Mutating an antibody Fv against a YolD-like protein

The target was a YolD-like family protein from Staphylococcus cohnii.

Target sequence: MERPILSEDQLNELNDTLVYKMFHDPSLTVSYYKDGYIENVEGIIHKVGDLEECLYIHVEDELRKISLMDIVDIK

Starting Fv, with heavy (H:) and light (L:) chains each numbered sequentially: VH: EVKLEESGGGLVQPGGSMKLSCAASGFKHRNIDIDWVRQSPEKGLEWVAEILIGEDDAAIHYAESVKGRFTVSRDDSKSSVYLQMNSLRAEDTGIYYCSGLLYKYWGQGTLVTVSA VL: QVVLTQSPGIMSASPGEKVTITCSASSSSKLAYWFQQKPGTSPKLWIYSADKLASGVPARFRGSGSGTSYSLTISRMEAEDAATYYCQQTGFDTSTFGGGTKLEIK

Folding the sequences together gives this model.
């Protein structure tokens, strides 16, 4: 499948969810586009890279980097 | 067995330069996140810089007190991270640690002394 | 820029006492860490994500808080808990350590 393109409202909702989780509960499940598929990963927020526009999450003993442009949902 | 080892510390005059190394071994991946943290009696622990994961696009961030003077770099082929310190000041004196995998592993530290 | 204020700076506790160390941040986040350091050794990660114990940390330790206020609690002080404890908050571009709390055994 091709990369999903989210509306401005969807992007604002994702950003609001991310900020909320940094405040209250950094545990999350991220759904993101990877190589033609939507993949899910569960982890703990470490940091949002401002200049790189990406999310860094802790998955077990490893850091995972996900471009914000690839994210389609955060729970 | 996972290990981090700092090296390159020593005595340097104000305004001088020094390059620290952080050698990593035993890690699952060569591209690991590293934080530089320094310690002095006056300030305790002070975060200095980080390099996150990413082969060509790793995020690198600096404490305001070192921005413009310090540069972090990575050589994944040597599993090493470097801290180039320029325009050194007395307040940069301290033990410099490298820490990896979100602070799970720490080296033993290398002493940097900036003294006239 | 986030400023972390730890309180108290130094304290003593007798064996068996409950100990609470606080960390106040100028900016909100639950991305908080605690570190333990004994003289002559490197810091050790003690608590991450504000309330999760690092591997090997005794169950008498507890992290809590969110937003701008965090605490580290020892339910029953033991001699081996004497150390300096640092809080740290990470976020977008920077990370900041608190000034440390030196905990001594009485």
């Amino acid at each position: 499948m091709e990369r999903p393109i989210l509306s401005e409202d969807q992007l604002n909702e994702l950003n609001d969810t991310l900020v909320y989780k940094m405040f209250h509960d950094p545990s999350l499940t991220v759904s993101y586009y990877k190589d033609g598929y939507i993949e899910n990963v569960e982890g703990i927020i470490h940091k949002v890279g401002d200049l790189e526009e990406c999310l860094y999450i802790h998955v077990e003993d490893e850091l995972r980097k996900i471009s914000l442009m690839d994210i389609v949902d955060i729970k | 067995e996972v290990k981090l080892e700092e090296s390159g510390g020593g005595l340097v005059q104000p305004g001088g330069s020094m390059k620290l190394s952080c050698a990593a071994s035993g890690f699952k991946h060569r591209n690991i996140d590293i934080d530089w943290v320094r310690q002095s009696p006056e300030k305790g622990l002070e975060w200095v810089a980080e390099i996150l994961i990413g082969e060509d696009d790793a995020a690198i961030h600096y404490a305001e007190s070192v921005k413009g003077r310090f540069t972090v770099s990575r050589d994944d082929s040597k599993s090493s991270v470097y801290l180039q310190m320029n325009s050194l000041r007395a307040e940069d004196t301290g033990i410099y640690y490298c820490s990896g995998l979100l602070y799970k592993y720490w080296g033993q530290g290398t002493l940097v002394t900036v003294s006239a | 820029q986030v400023v972390l204020t730890q309180s108290p700076g130094i304290m003593s506790a007798s064996p068996g006492e409950k100990v609470t160390i606080t960390c106040s941040a100028s900016s909100s986040s639950k991305l908080a860490y605690w570190f333990q350091q004994k003289p002559g050794t490197s810091p050790k990660l003690w608590i991450y994500s504000a309330d999760k114990l690092a591997s090997g940390v005794p169950a008498r330790f507890r992290g809590s808080g969110s937003g701008t206020s965090y605490s580290l609690t020892i339910s029953r002080m033991e001699a081996e808990d004497a150390a300096t404890y640092y809080c740290q908050q990470t976020g977008f571009d920077t990370s900041t350590f608190g000034g440390g709390t030196k905990l001594e055994i009485k």

All structures and binding effects described here were computed rather than measured.

Round 1. L:L31->D put a charge in place of a CDR-L1 leucine that rested against target M22, P26 and I45. The variant was predicted to associate far less readily than the starting design, which remained the reference, meaning the best design so far. No reliable pose emerged, but aspartate was probably costly to bury among those nonpolar side chains.

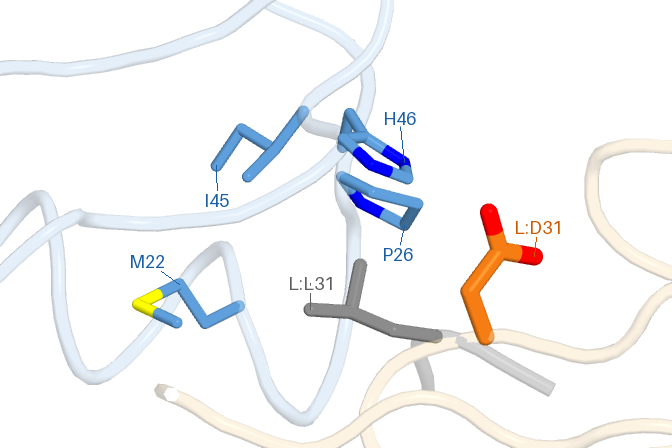
L:L31->D near target M22, P26, I45 and H46, with the old side chain gray, the new one orange and target residues blue. Throughout, dashed lines are the polar contacts of just the one model drawn; only those that persist from model to model count as bonds in the text.

Round 2. H:I53->Y was paired with L:K30->L. The CDR-H2 isoleucine lay against target Y56, L63, R64 and K65, while the CDR-L1 lysine grazed target M22 and F23. With both mutations in place, predicted binding fell. The complex could not be modelled with confidence. Tyrosine may have crowded its site, though either change could have been responsible.

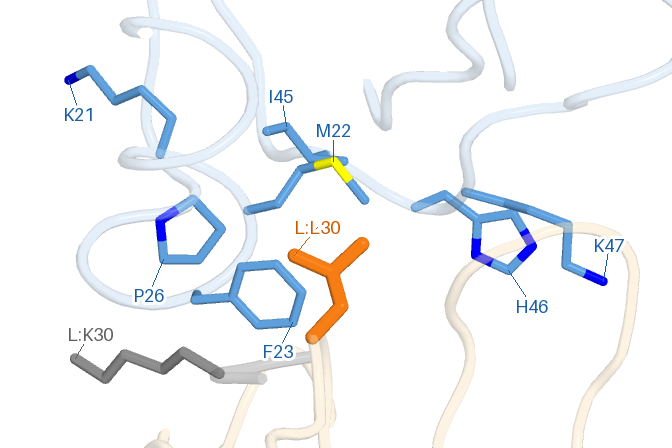
L:K30->L with nearby target residues, including M22 and F23.

Round 3. H:D33->P replaced a CDR-H1 aspartate that contacted target L63. Binding was expected to decrease sharply relative to the reference. There was no dependable pose to inspect, but proline restricts the backbone and lacks an amide hydrogen, so it may have distorted the loop.

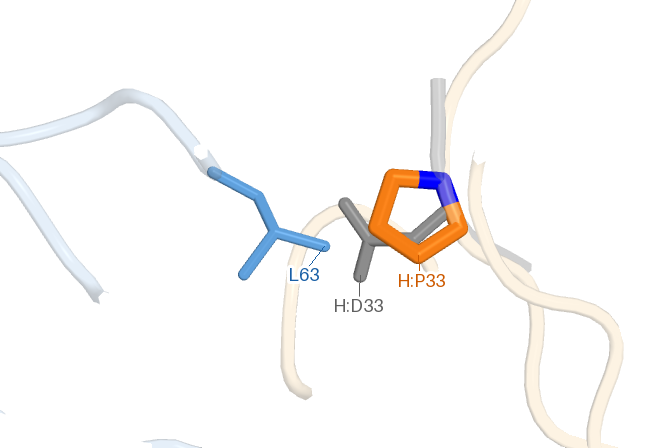
H:D33->P beside target L63.

Round 4. H:G54->Q and H:A59->L enlarged two CDR-H2 residues. The glycine had no consistent partner, and the alanine sat against target E52 and Y56. The binder bearing both was predicted to stick less well than the reference. Its placement was uncertain, and a poor fit of either larger side chain could explain the loss.

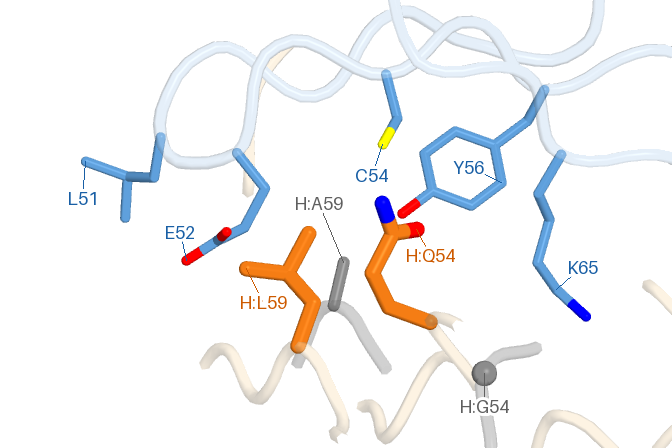
H:G54->Q and H:A59->L with target residues including E52, Y56 and K65.

Round 5. L:Y48->I changed a framework tyrosine that brushed target I44. The variant was predicted to associate about as readily as the reference and was not kept. Isoleucine lightly touched target H58, and hydrogen bonds appeared from H:H61 to target E52 and from L:Y33 to target H58. These added contacts brought no clear benefit.

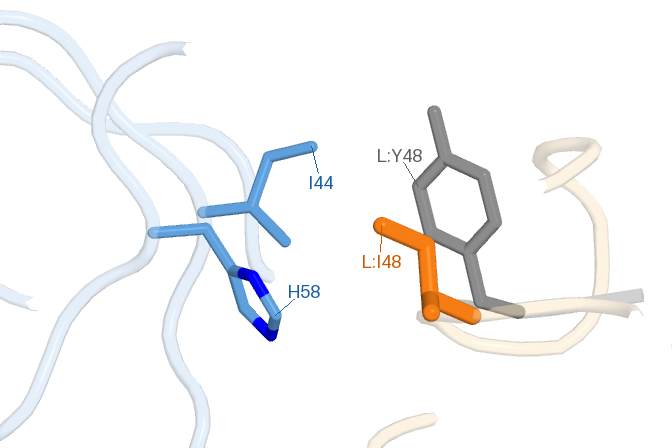
L:Y48->I with target I44 and H58.

Round 6. H:I53->Y returned, this time with L:T94->D. The isoleucine contacted target Y56 and L63 through K65, while the CDR-L3 threonine just reached target K47. With this pair in place, computed binding dropped, and no trustworthy pose was found. Both losses involving H:Y53 cast suspicion on its bulky ring, although it was never tested alone.

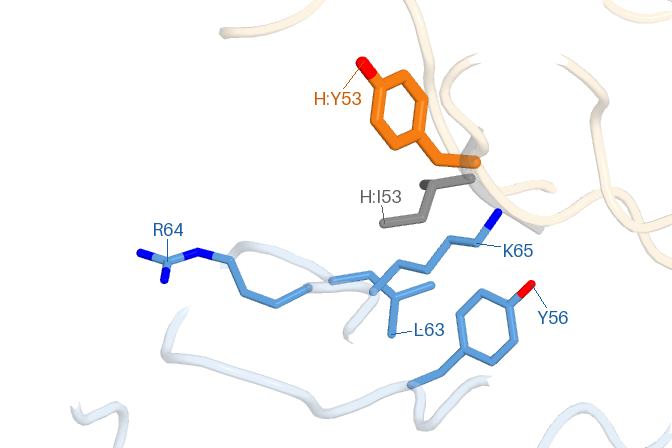
H:I53->Y among target Y56, L63, R64 and K65.

Round 7. H:L52->G removed a CDR-H2 side chain nestled against target Y56 and L63. Binding was expected to sink far below that of the reference. The variant had no convincing pose. Glycine probably gave up useful hydrophobic packing and may also have loosened the loop.

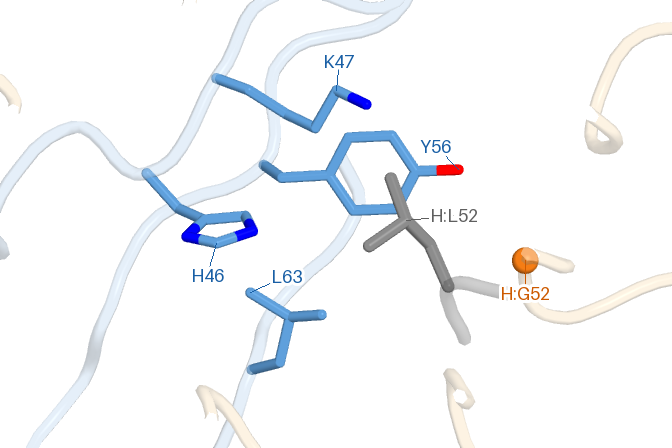
H:L52->G with target H46, K47, Y56 and L63.

Round 8. H:A59->R and L:T94->I altered the alanine beside target E52 and Y56 and the threonine at the edge of target K47. This binder was predicted to hold the target less well than the reference, and its contacts were unresolved. Arginine might have paired with target E52, but this result and round 4 hinted at limited room around H:A59. Both rounds included a second mutation, leaving that inference tentative.

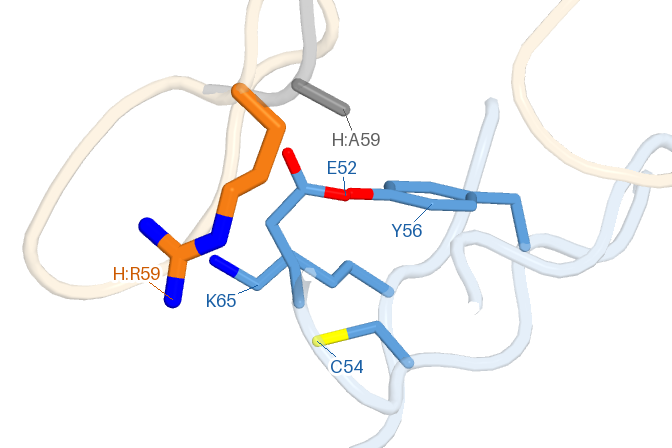
H:A59->R with target E52, C54, Y56 and K65.

Round 9. H:G54->V added a branched side chain at a CDR-H2 position with no stable target contact. The variant was predicted to associate far more readily and became the reference. Valine packed against target Y56, L63 and K65, and H:N31 gained a hydrogen bond to target E62, although some packing on target M22 and E52 disappeared. A compact nonpolar group probably filled unused space, which the longer, polar glutamine of round 4 may have suited less well.

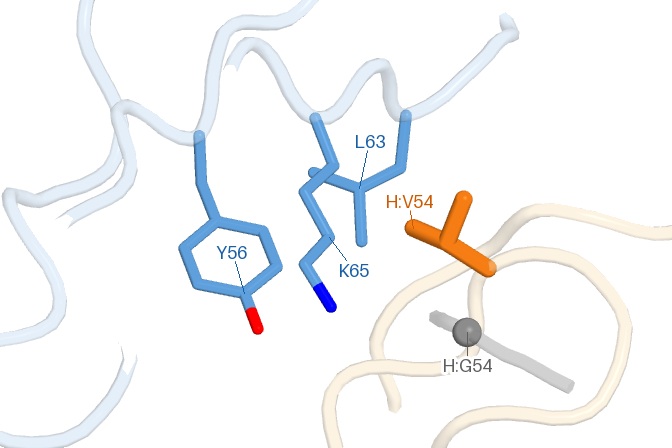
H:G54->V with target Y56, L63 and K65.

Round 10. H:L102->T came with L:S29->M. The CDR-H3 leucine leaned on target H46 and H58, and the CDR-L1 serine skimmed target F23. With both in place, predicted binding rose, and the pair joined the reference. The pose shifted, and threonine hydrogen-bonded to both histidines while still packing against target H46. Methionine only skimmed target F23 in turn. A hydroxyl suits histidine's ring nitrogens, making threonine the likelier contributor, but neither mutation was isolated.

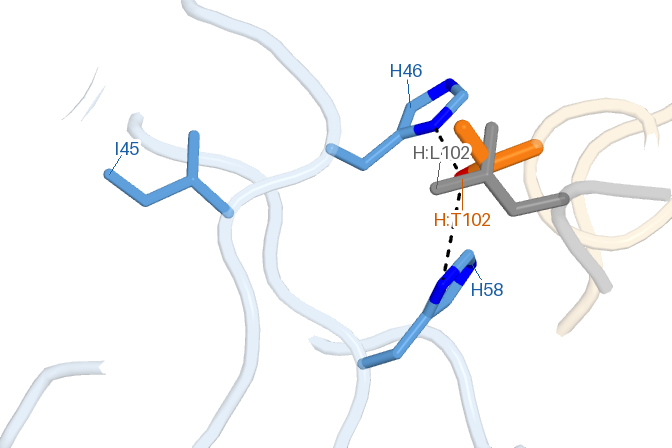
H:L102->T with target I45, H46 and H58.

Round 11. L:G91->R replaced a CDR-L3 glycine that shared a backbone hydrogen bond with target V48. Binding was expected to decrease greatly relative to the reference. Arginine found no lasting partner, that bond vanished, and L:D93 lost its backbone hydrogen bond to target K47. The loop probably needed glycine's small size or flexibility to approach the target strand.

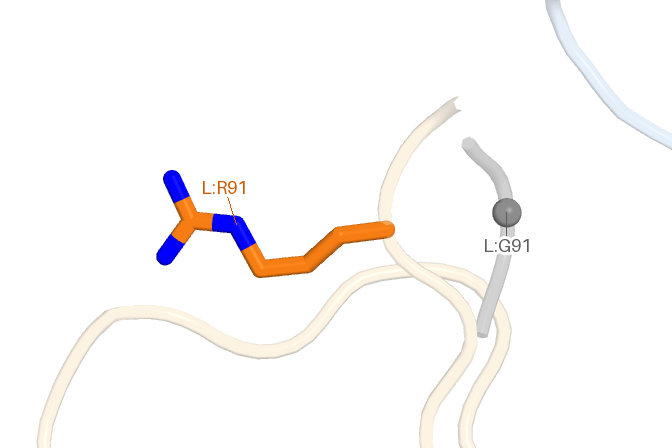
L:G91->R, with the old binder laid onto the new pose and no target residue close enough to draw.

Round 12. L:F92->I exchanged a CDR-L3 phenylalanine that touched target M22, V48 and D50 and made a backbone hydrogen bond to target K47. The binder bearing it was predicted to stick better and became the reference. Isoleucine kept only the contact with target V48, but L:D93 gained a backbone hydrogen bond with that residue and L:A32 settled against target F23. The smaller side chain may have let its neighbours fit more closely.

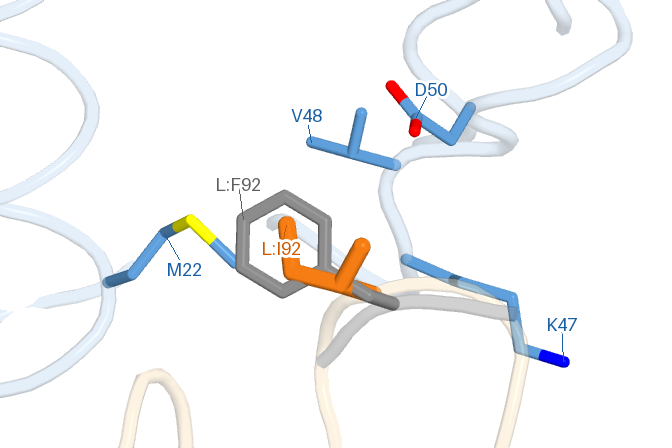
L:F92->I with target M22, K47, V48 and D50.

Round 13. L:A50->Y enlarged a CDR-L2 alanine that met target F23 through packing and a backbone hydrogen bond. The variant was predicted to associate about as readily as the reference and was set aside. Tyrosine still lay against target F23, but the backbone bonds to it from this position and L:K30 were lost, perhaps cancelling any benefit from the ring.

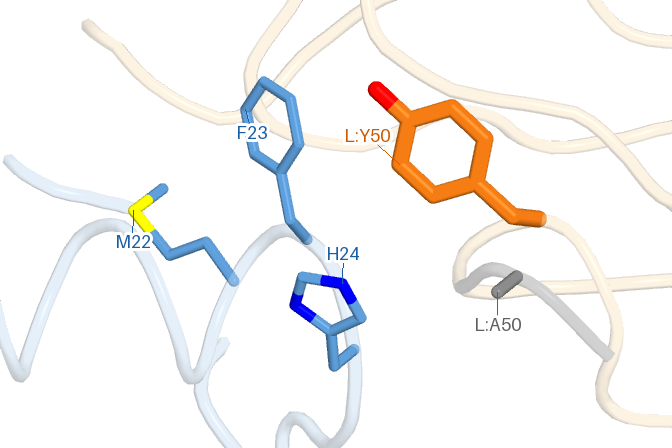
L:A50->Y with target M22, F23 and H24.

Round 14. H:N31->Y replaced a CDR-H1 asparagine that hydrogen-bonded to target E62 and, backbone to backbone, to target L63, which it also packed against. With tyrosine in place, modelled binding fell. The backbone bond survived, but the ring merely rested on target E62. Losing that hydrogen bond may have outweighed a new salt bridge from H:K28 to the same glutamate.

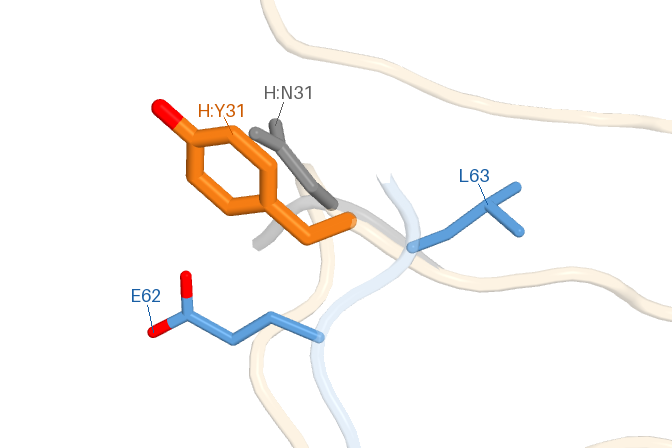
H:N31->Y with target E62 and L63.

Round 15. H:I32->L swapped a CDR-H1 residue in slight contact with target L63. Binding was expected to stay roughly level with the reference, which was retained. Leucine made the same marginal contact, suggesting that the target had little means of distinguishing these isomers.

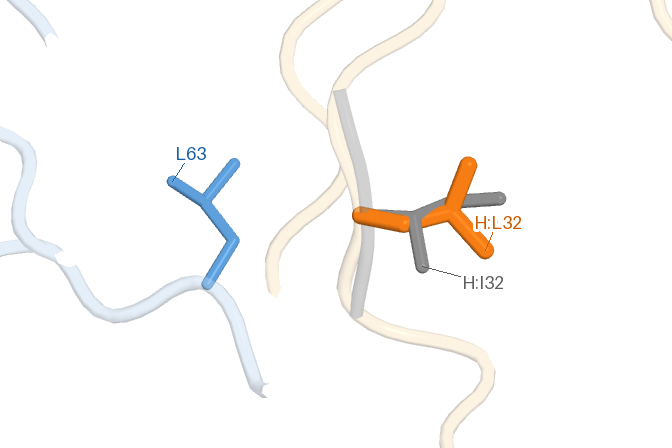
H:I32->L beside target L63.

The best design overall was the reference from round 12, carrying H:G54->V, H:L102->T, L:S29->M and L:F92->I. It was predicted to bind far better than the starting Fv, with a confidently modelled interface.

Final sequence: VH: EVKLEESGGGLVQPGGSMKLSCAASGFKHRNIDIDWVRQSPEKGLEWVAEILIVEDDAAIHYAESVKGRFTVSRDDSKSSVYLQMNSLRAEDTGIYYCSGLTYKYWGQGTLVTVSA VL: QVVLTQSPGIMSASPGEKVTITCSASSSMKLAYWFQQKPGTSPKLWIYSADKLASGVPARFRGSGSGTSYSLTISRMEAEDAATYYCQQTGIDTSTFGGGTKLEIK

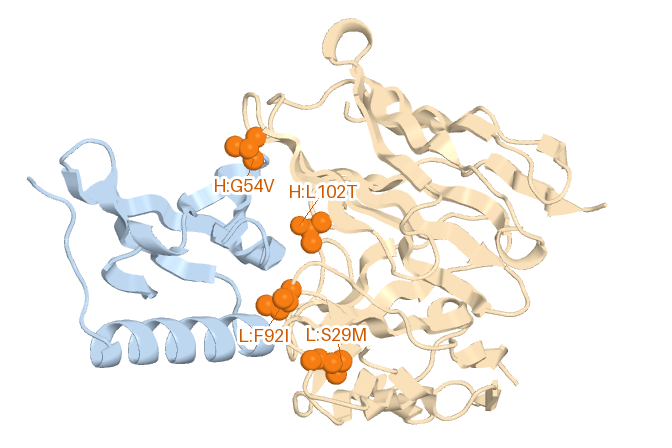
The whole final complex, with the target pale blue, the binder pale orange and side chains that differ from the start as orange spheres.

The predictions favored nonpolar packing on target Y56 and L63, supplied by H:L52 and the compact H:V54. Nearby they favored polar partners: H:N31 for target E62 and, less certainly, H:T102 for target H46 and H58. Salt bridges from H:E50, H:D57 and H:K104 to target K47, K65 and D61, respectively, appeared in both the starting and final models but were never tested.

In the light chain, the predictions favored hydrophobic L:L31 near target M22, and L:G91 followed by isoleucine rather than phenylalanine, an arrangement that allowed backbone hydrogen bonds with target V48. They disfavored aspartate at L:L31, proline at H:D33, glycine at H:L52, arginine at L:G91 and tyrosine at H:N31. Larger residues at H:I53 and H:A59 also looked unpromising, though that evidence came only from paired mutations.